# Designing an antibody against a DUF1320 family protein

A glutamate sits in the middle of an acidic helix on our target, a DUF1320 family protein from Geoanaerobacter pelophilus, and the starting antibody Fv settles over it. Every structure and outcome here is a model's prediction, plausible but untested by experiment.

Target: MPYCTIDDIKSKRIPEQTLIQLTDDQGLGQIDTAVVDGIISDADELIDGYIRERYELPLANVPGMLKTLSVDISVYNLYGRRPEFETPKAVNDKHGVALKILMSIQKGEIKLGIAGAVSPASTSSPARAKASTPTRIFTDDNLNRY

Starting Fv: VH: QVQLQQSDAELVKPGASVKISCKASGYRSTYPLMHWAKQKPEQGLEWIGYIFAEADVTKYNEKFKGKATLTADKSSSTAYMQLNSLTSEDSAVYFCKRGRYRHWGQGTTLTVSS VL: DIQMTQSPASLSVSVGETVTITCRASENIYNKLAWYQQKQGKSPQLLVYAASKLMDGVPSRFSGSGSGTQYSLKINSLQSEDFGSYYCQHGTAIPDTFGGGTRLEIK

The predicted pose of the binder on its target:
């Protein structure tokens, strides 16, 4: 199961018309869903690469943090498809923050607070509460800045 | 559209090393996540691993750890796979592929001949 | 590792016939399954992703189906350009294992 959907991207980050411009290689005047699905798959592969040594995959439940990371990375990669467009600063910044969060999860500095952790230290919600500050940073930005 | 251009076929002796390149074109500054696969004649395909150079992430099929090393040059949008300690079992066509749902490179034939 | 068992290994059929190729995974792969077509001497070409979604430009006579551990590629009204080899691949866990392949030949 993907960590995010096309609807998550459309409703949270990118107007539909922009998504058409970023994906419509065939000139059909519509979003190319195969392109978006591929971009999401790439983002999820990256996320899995960072978390796989800390968590048994596939995850039984995808925490909202990973959905947001998948969206932020996917949006960055969508803009990367069009060299003639400048990537908005907010998109670049969210991508940078997303990678920092993933590195922290890989190092064990942030915990997802879900079952199936490969490192036997913790699977509890309290760990998620401690990690919510980084999630909160992008959420604060996204609520009002994205 | 993205094009993947792989380096030319190689004929090498056992024990040598070879470095196969895969250059992506059609995007301006960063290359995408790159997968590699092996296909021996009359055999199936084997997944070797992937590299996402922008984030310094690599993952390998355990069968290829120590055999293959994946690297990339972000400035030239080129991914590389080095194969070490070559034997006749390494003779195959090697493909790069951008992500899971993307086009493949044309393949690089490696022949290891004593 | 997730094992992918693909069948049949080969088929000899006539133009206009309908064929079905199957892949069985040793565990649930959650519809993260791709089907490729490969012509001799060429690289594989993606036909189907996410078990059932067709890539752009793939004729509608191709269809993918299945869930869990059982997946199929169906080719209706086979055309001469459809002969070649077919492979499935999962994308659920490392390594991203391929099926053993199916060689589709003109009878």
């Amino acid at each position: 199961m993907p960590y995010c959907t096309i609807d998550d991207i459309k409703s949270k980050r990118i107007p539909e018309q922009t998504l058409i411009q970023l994906t419509d290689d065939q000139g059909l005047g519509q979003i190319d869903t195969a392109v978006v699905d591929g971009i999401i798959s790439d983002a999820d592969e990256l996320i899995d690469g960072y978390i796989r040594e800390r968590y048994e995959l596939p995850l039984a439940n995808v925490p909202g943090m990973l959905k947001t990371l998948s969206v932020d990375i996917s949006v960055y990669n969508l803009y990367g498809r069009r060299p003639e467009f400048e990537t908005p600063k907010a998109v670049n910044d969210k991508h940078g923050v997303a990678l920092k969060i993933l590195m922290s999860i890989q190092k064990g500095e942030i915990k997802l607070g879900i079952a199936g952790a490969v490192s036997p230290a913790s699977t509890s919600s309290p760990a998620r509460a401690k990690a919510s500050t980084p999630t909160r940073i992008f959420t604060d930005d996204n609520l009002n800045r994205y | 559209q993205v094009q993947l251009q792989q380096s030319d076929a190689e004929l090498v002796k056992p024990g040598a090393s070879v470095k196969i390149s895969c250059k992506a074109s059609g995007y301006r500054s960063t290359y995408p996540l790159m997968h590699w696969a092996k296909q021996k004649p009359e055999q199936g395909l084997e997944w070797i691993g992937y590299i996402f150079a922008e984030a310094d992430v690599t993952k390998y099929n355990e069968k290829f750890k120590g055999k293959a090393t994946l690297t990339a040059d972000k400035s030239s949008s080129t991914a590389y796979m080095q194969l070490n300690s070559l034997t006749s079992e390494d003779s195959a066509v090697y493909f790069c592929k951008r992500g899971r749902y993307r086009h493949w490179g044309q393949g690089t034939t490696l022949t290891v001949s004593s | 590792d997730i094992q992918m068992t693909q069948s049949p290994a080969s088929l000899s059929v006539s133009v206009g016939e309908t064929v079905t190729i199957t892949c069985r995974a040793s565990e649930n792969i959650y519809n993260k399954l791709a089907w490729y077509q490969q012509k001799q001497g060429k690289s594989p070409q993606l036909l189907v992703y996410a078990a059932s979604k067709l890539m752009d430009g793939v004729p509608s006579r191709f269809s993918g189906s299945g869930s869990g551990t059982q997946y199929s590629l169906k080719i209706n009204s086979l055309q001469s350009e459809d002969f070649g080899s077919y492979y499935c691949q999962h994308g659920t866990a490392i390594p991203d294992t391929f099926g053993g392949g199916t060689r589709l030949e003109i009878k």

Numbering runs sequentially along each chain. Antibody residues are labelled heavy or light, and unlabelled ones belong to the target. That glutamate is E45, which hydrogen-bonds to heavy H35. Each design is compared with the parent, the best design so far.

1. Light Y30E+K53R changes a tyrosine resting on P58 and a lysine paired with D37. The predicted outcome for target engagement is a large loss, with no reliable pose. Added negative charge may suit this acidic target poorly, though the bulkier arginine could also be responsible.

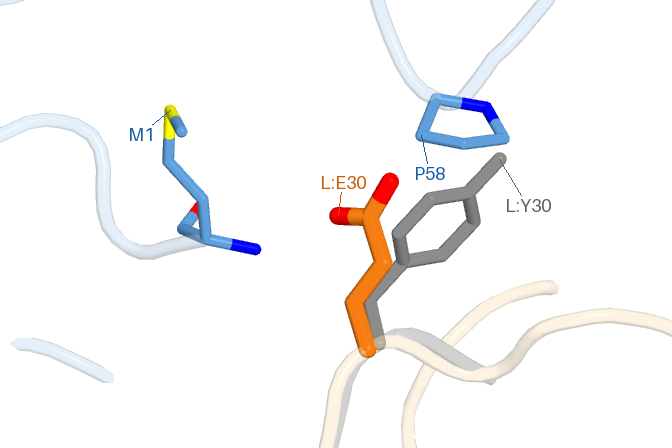
Light Y30E overlaid on the parent's pose near M1 and P58, with the old side chain gray, the new one orange and target residues blue. Only one of the repeated predictions is pictured each time, with dashes for its possible hydrogen bonds; some don't hold up in repeat predictions, and the text doesn't count them.

2. Heavy A55P+R102Y replaces an alanine against Y50 and an arginine that touches G38 and pairs with D42. This variant seems, in the model, to bind about as strongly as the parent. The pose shifts, and the proline adds L46 and L99 while the tyrosine keeps G38. New packing may offset the lost salt bridges to D42 and, from heavy K59, to E53.

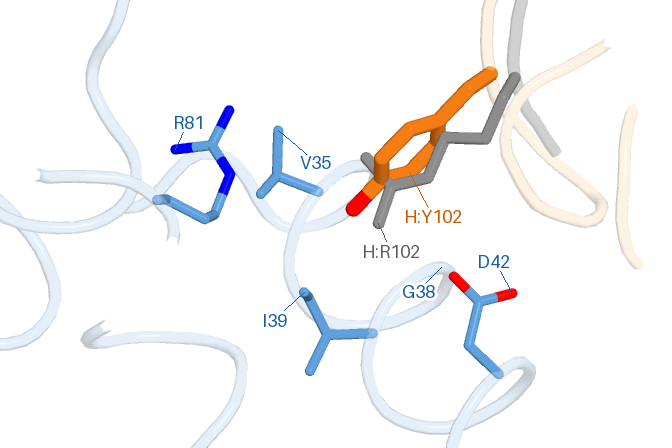
Heavy R102Y with G38, D42 and R81.

3. Heavy R28F + light Y49F alters an arginine grazing T87 and a tyrosine that contacts A34 and hydrogen-bonds to D37. Predicted binding: flat against the parent. In a shifted pose, heavy F28 meets N77 and light F49 lies on D37 and G38, suggesting that packing can replace the hydrogen bond.

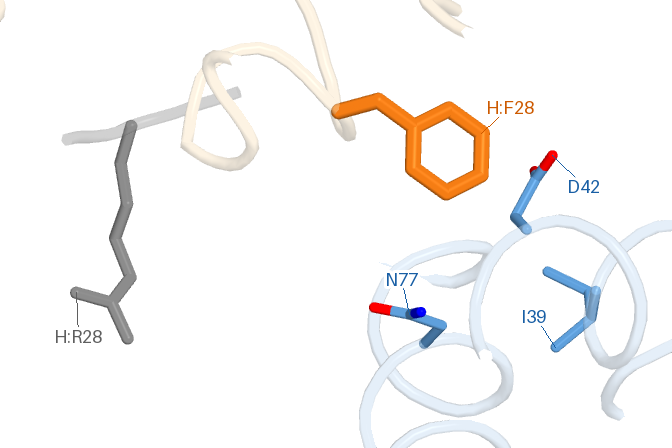
Heavy R28F near I39, D42 and N77, with the parent overlaid on the new pose.

4. Heavy V57I+Y101W enlarges two residues that skim G49 and S41, respectively. The modelled outcome is an improvement, and this becomes the parent. The pose shifts, but both contacts stay faint, as does a new one from the isoleucine to Q106. They do not explain the gain.

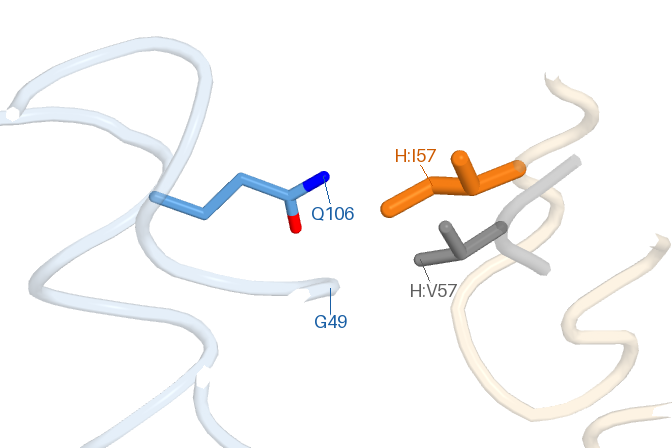
Heavy V57I near G49 and Q106, with the earlier design overlaid on the new pose.

5. Heavy Y27R+R102E swaps the ring lying on G80 and R81 and the arginine by G38 and D42. This variant is expected to bind far less strongly than the parent, and no convincing pose emerges. Repulsion is a plausible cause, since the mutations put arginine near R81 and glutamate near D42.

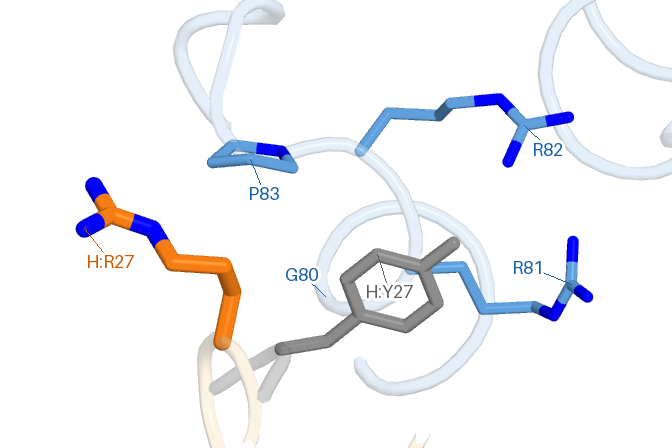
Heavy Y27R with G80, R81, R82 and P83.

6. Heavy Y27I+G99R changes the same ring, plus a glycine just brushing D42 and E45. Computed binding: sharply down, without a dependable pose. Isoleucine may be a poor substitute for the tyrosine, or arginine may not fit in the glycine's place despite its complementary charge.

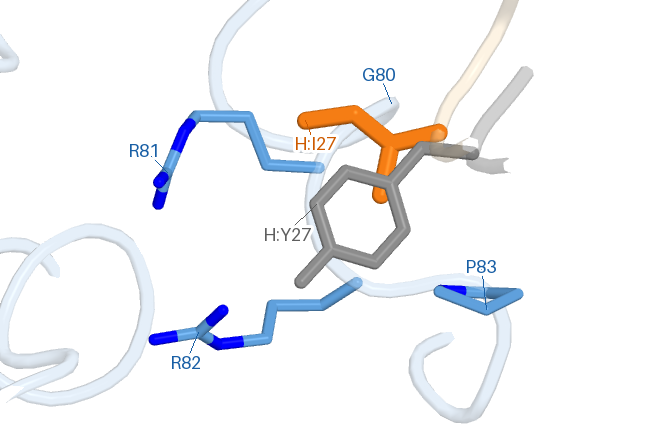
Heavy Y27I overlaid on the parent's pose beside G80, R81 and P83.

7. Light K32Y+I94L replaces a lysine barely reaching M1 and an isoleucine against R52. The predicted result is a gain, making this the parent. The tyrosine hydrogen-bonds to the M1 backbone, while the leucine keeps R52. A ring may fill this edge better than a flexible lysine, though neither mutation is tested alone.

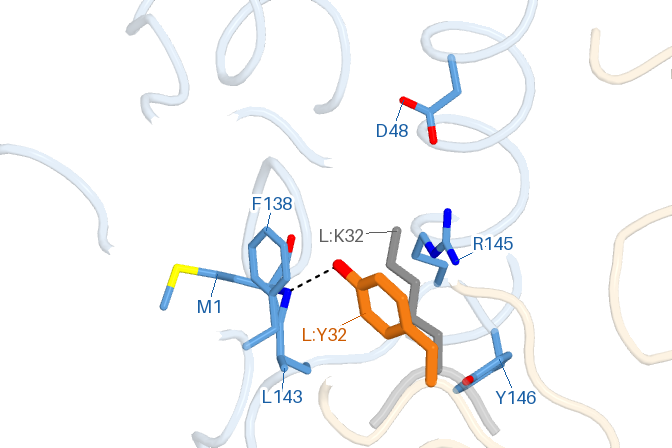
Light K32Y with M1, D48, F138 and Y146.

8. Heavy F52T + light Y30P changes a ring covering L46, G49 and Y50, and a tyrosine now lacking steady contact. The variant appears, by prediction, to bind about as well as the parent. The threonine only grazes L46, and the proline makes no lasting contact. A shift brings heavy D56 and heavy I57 onto Y50, perhaps compensating.

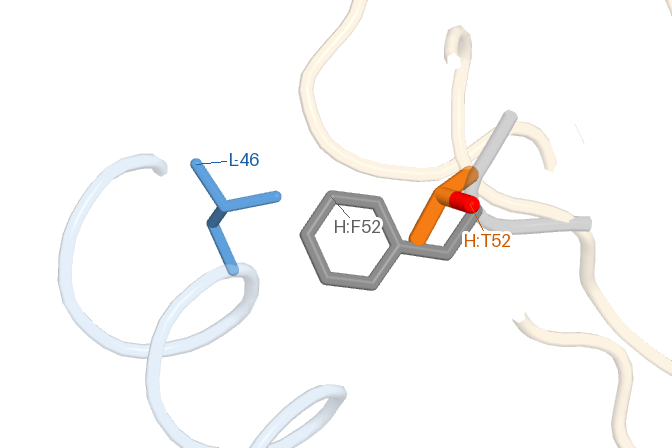
Heavy F52T near L46, with the parent overlaid on the new pose.

9. Heavy S29Y + light Y32F alters a serine skimming N77 and the tyrosine bonded to M1. Modelled binding: level with the parent. Heavy Y29 still hardly reaches N77, while light F32 rests against M1. The ring there probably matters more than its hydroxyl.

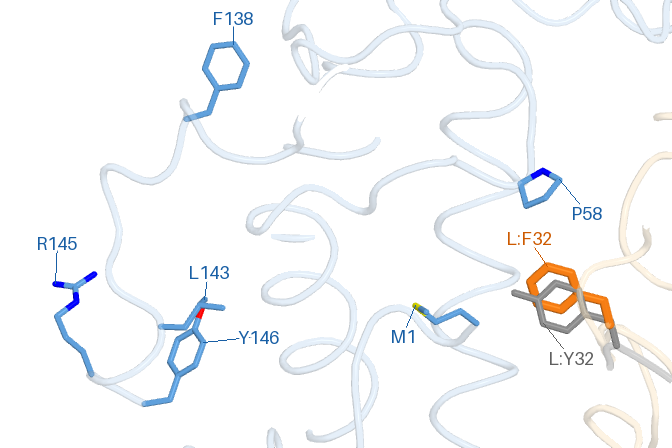
Light Y32F with M1, P58, F138 and Y146.

10. Light Y30V+L33E changes two residues with no consistent target contact. The computed outcome is essentially no change. The pose shifts, the valine brushes M1 and P58, and the glutamate stays off the target, which may be why its charge is tolerated.

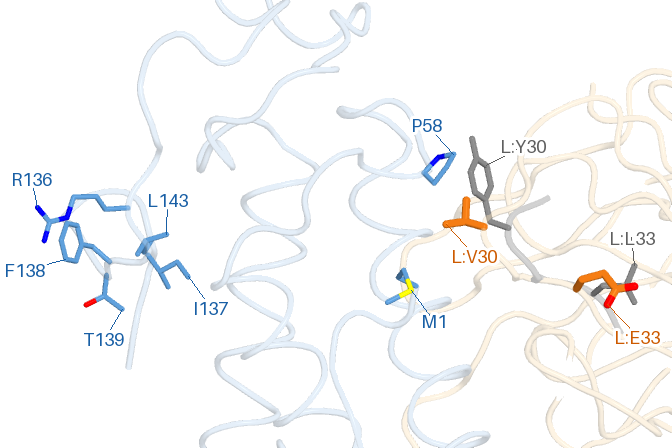
Light Y30V+L33E with M1, P58, I137 and F138.

11. Heavy P32L + light L33W replaces a proline grazing L46 and a leucine away from the interface. This variant is predicted to bind less strongly than the parent. Neither new residue holds a target contact, and the heavy T30 backbone loses its hydrogen bond to N77. The proline may have shaped that loop, or tryptophan may crowd the light domain.

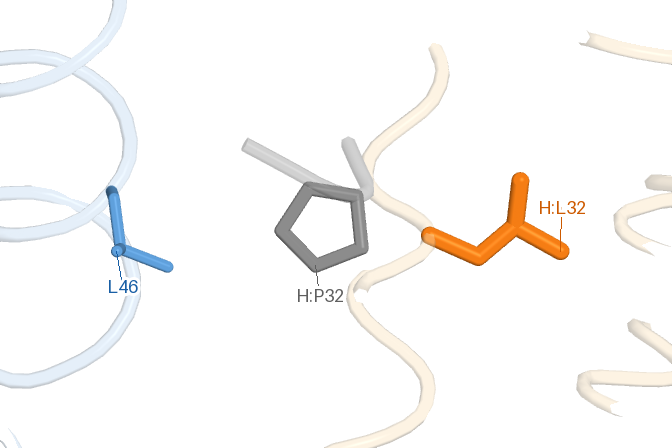
Heavy P32L near L46.

12. Light L33M+Y49L changes that same leucine and the tyrosine on A34 and D37. Expected binding: about unchanged. The methionine stays off the target, and the new leucine only skims D37, G38 and S41. In the shifted pose, heavy W101 hydrogen-bonds to S41, possibly helping to cover the loss of the ring.

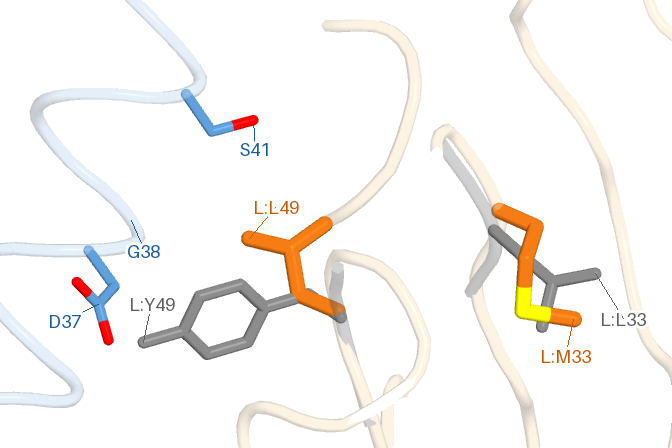
Light L33M+Y49L near D37, G38 and S41, with the parent overlaid on the new pose.

13. Heavy Y27F+H35S alters the tyrosine on G80 and R81 and the histidine bonded to E45. The modelled outcome is a large loss. Neither replacement keeps a steady contact, the pose moves, and hydrogen bonds to N77 and M1 disappear. Serine is probably too short to reach E45, although the missing tyrosine hydroxyl may also matter.

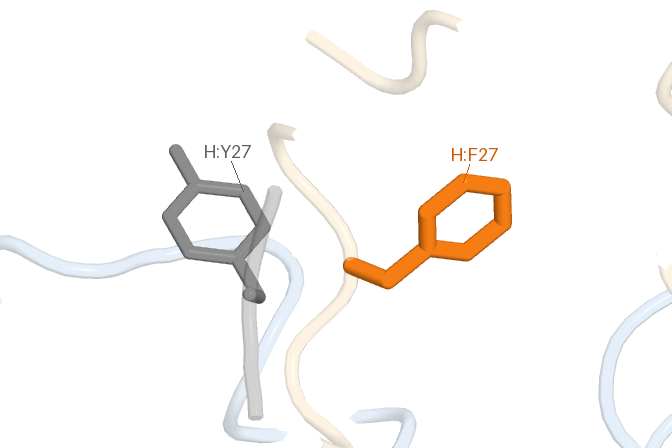
Heavy Y27F with the parent overlaid on the new pose and no target residue close enough to draw.

14. Light Y30N+G91V changes two residues without a firm hold on the target. In the model, this variant seems to bind much like the parent. The asparagine brushes M1 and P58, and the valine makes no stable contact. Heavy W101 settles onto S41, without evident benefit.

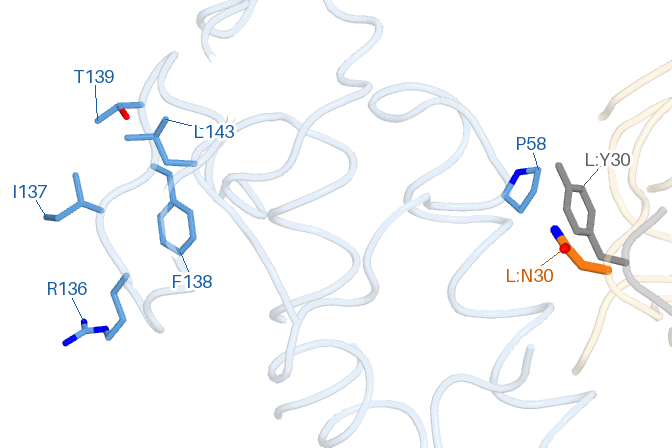
Light Y30N with P58, I137 and F138.

15. Heavy Y31F+R102Y replaces a tyrosine against D42 and an arginine that now only grazes G38 and I39. Predicted binding: up, so both mutations are kept. The phenylalanine skims L46, the new tyrosine lies on G38 and S41, and heavy R28, heavy T30 and heavy L33 gain contacts with G80, L99 and L46, respectively. Glycine leaves room for a ring on the helix, but heavy R102Y brought no net gain in design 2, so its partner mutation or the changed parent probably matters.

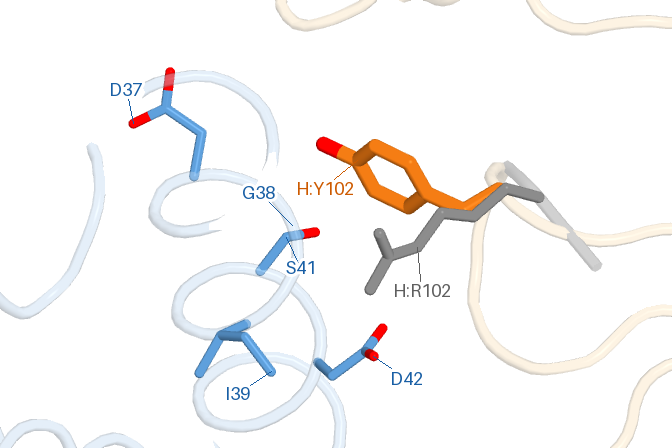
Heavy R102Y with D37, G38, S41 and D42.

Design 15 is the overall best, predicted to bind far better than the start. It carries heavy Y31F+V57I+Y101W+R102Y and light K32Y+I94L.

Final Fv: VH: QVQLQQSDAELVKPGASVKISCKASGYRSTFPLMHWAKQKPEQGLEWIGYIFAEADITKYNEKFKGKATLTADKSSSTAYMQLNSLTSEDSAVYFCKRGRWYHWGQGTTLTVSS VL: DIQMTQSPASLSVSVGETVTITCRASENIYNYLAWYQQKQGKSPQLLVYAASKLMDGVPSRFSGSGSGTQYSLKINSLQSEDFGSYYCQHGTALPDTFGGGTRLEIK

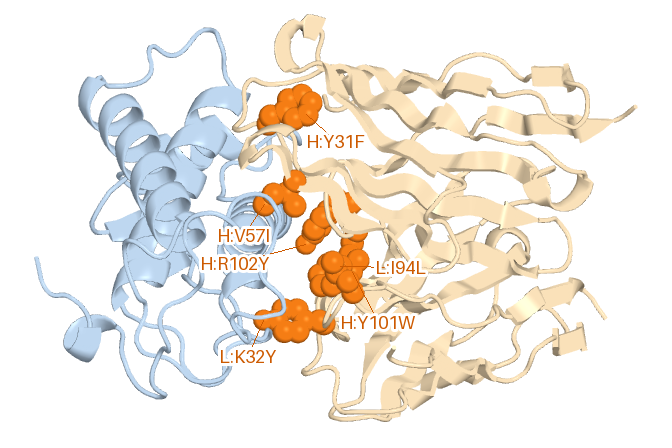
The final complex, with the target pale blue, the antibody pale orange and mutated side chains as orange spheres.

## What this target wants

The predictions favor polar and positive partners along the acidic helices. In the final model, heavy H35 hydrogen-bonds to E45, while heavy R98, heavy R100, heavy K59 and light K53 pair with D42, D48, E53 and D37, respectively. Heavy R28 and heavy T30 add hydrogen bonds around Y76 and N77.

Uncharged packing completes the interface: heavy L33 and heavy F52 on L46, heavy Y102 over G38, light L94 on R52, and a ring at light 32 against M1. Heavy 52, light 49 and light 30 can give up their rings at little predicted net cost.

The predictions also favor keeping heavy Y27 beside R81. Every design replacing it fares far worse, though always with a second mutation. On similarly paired evidence, avoid shortening heavy H35, enlarging heavy G99, replacing heavy P32, or placing glutamate at heavy 102 or light 30.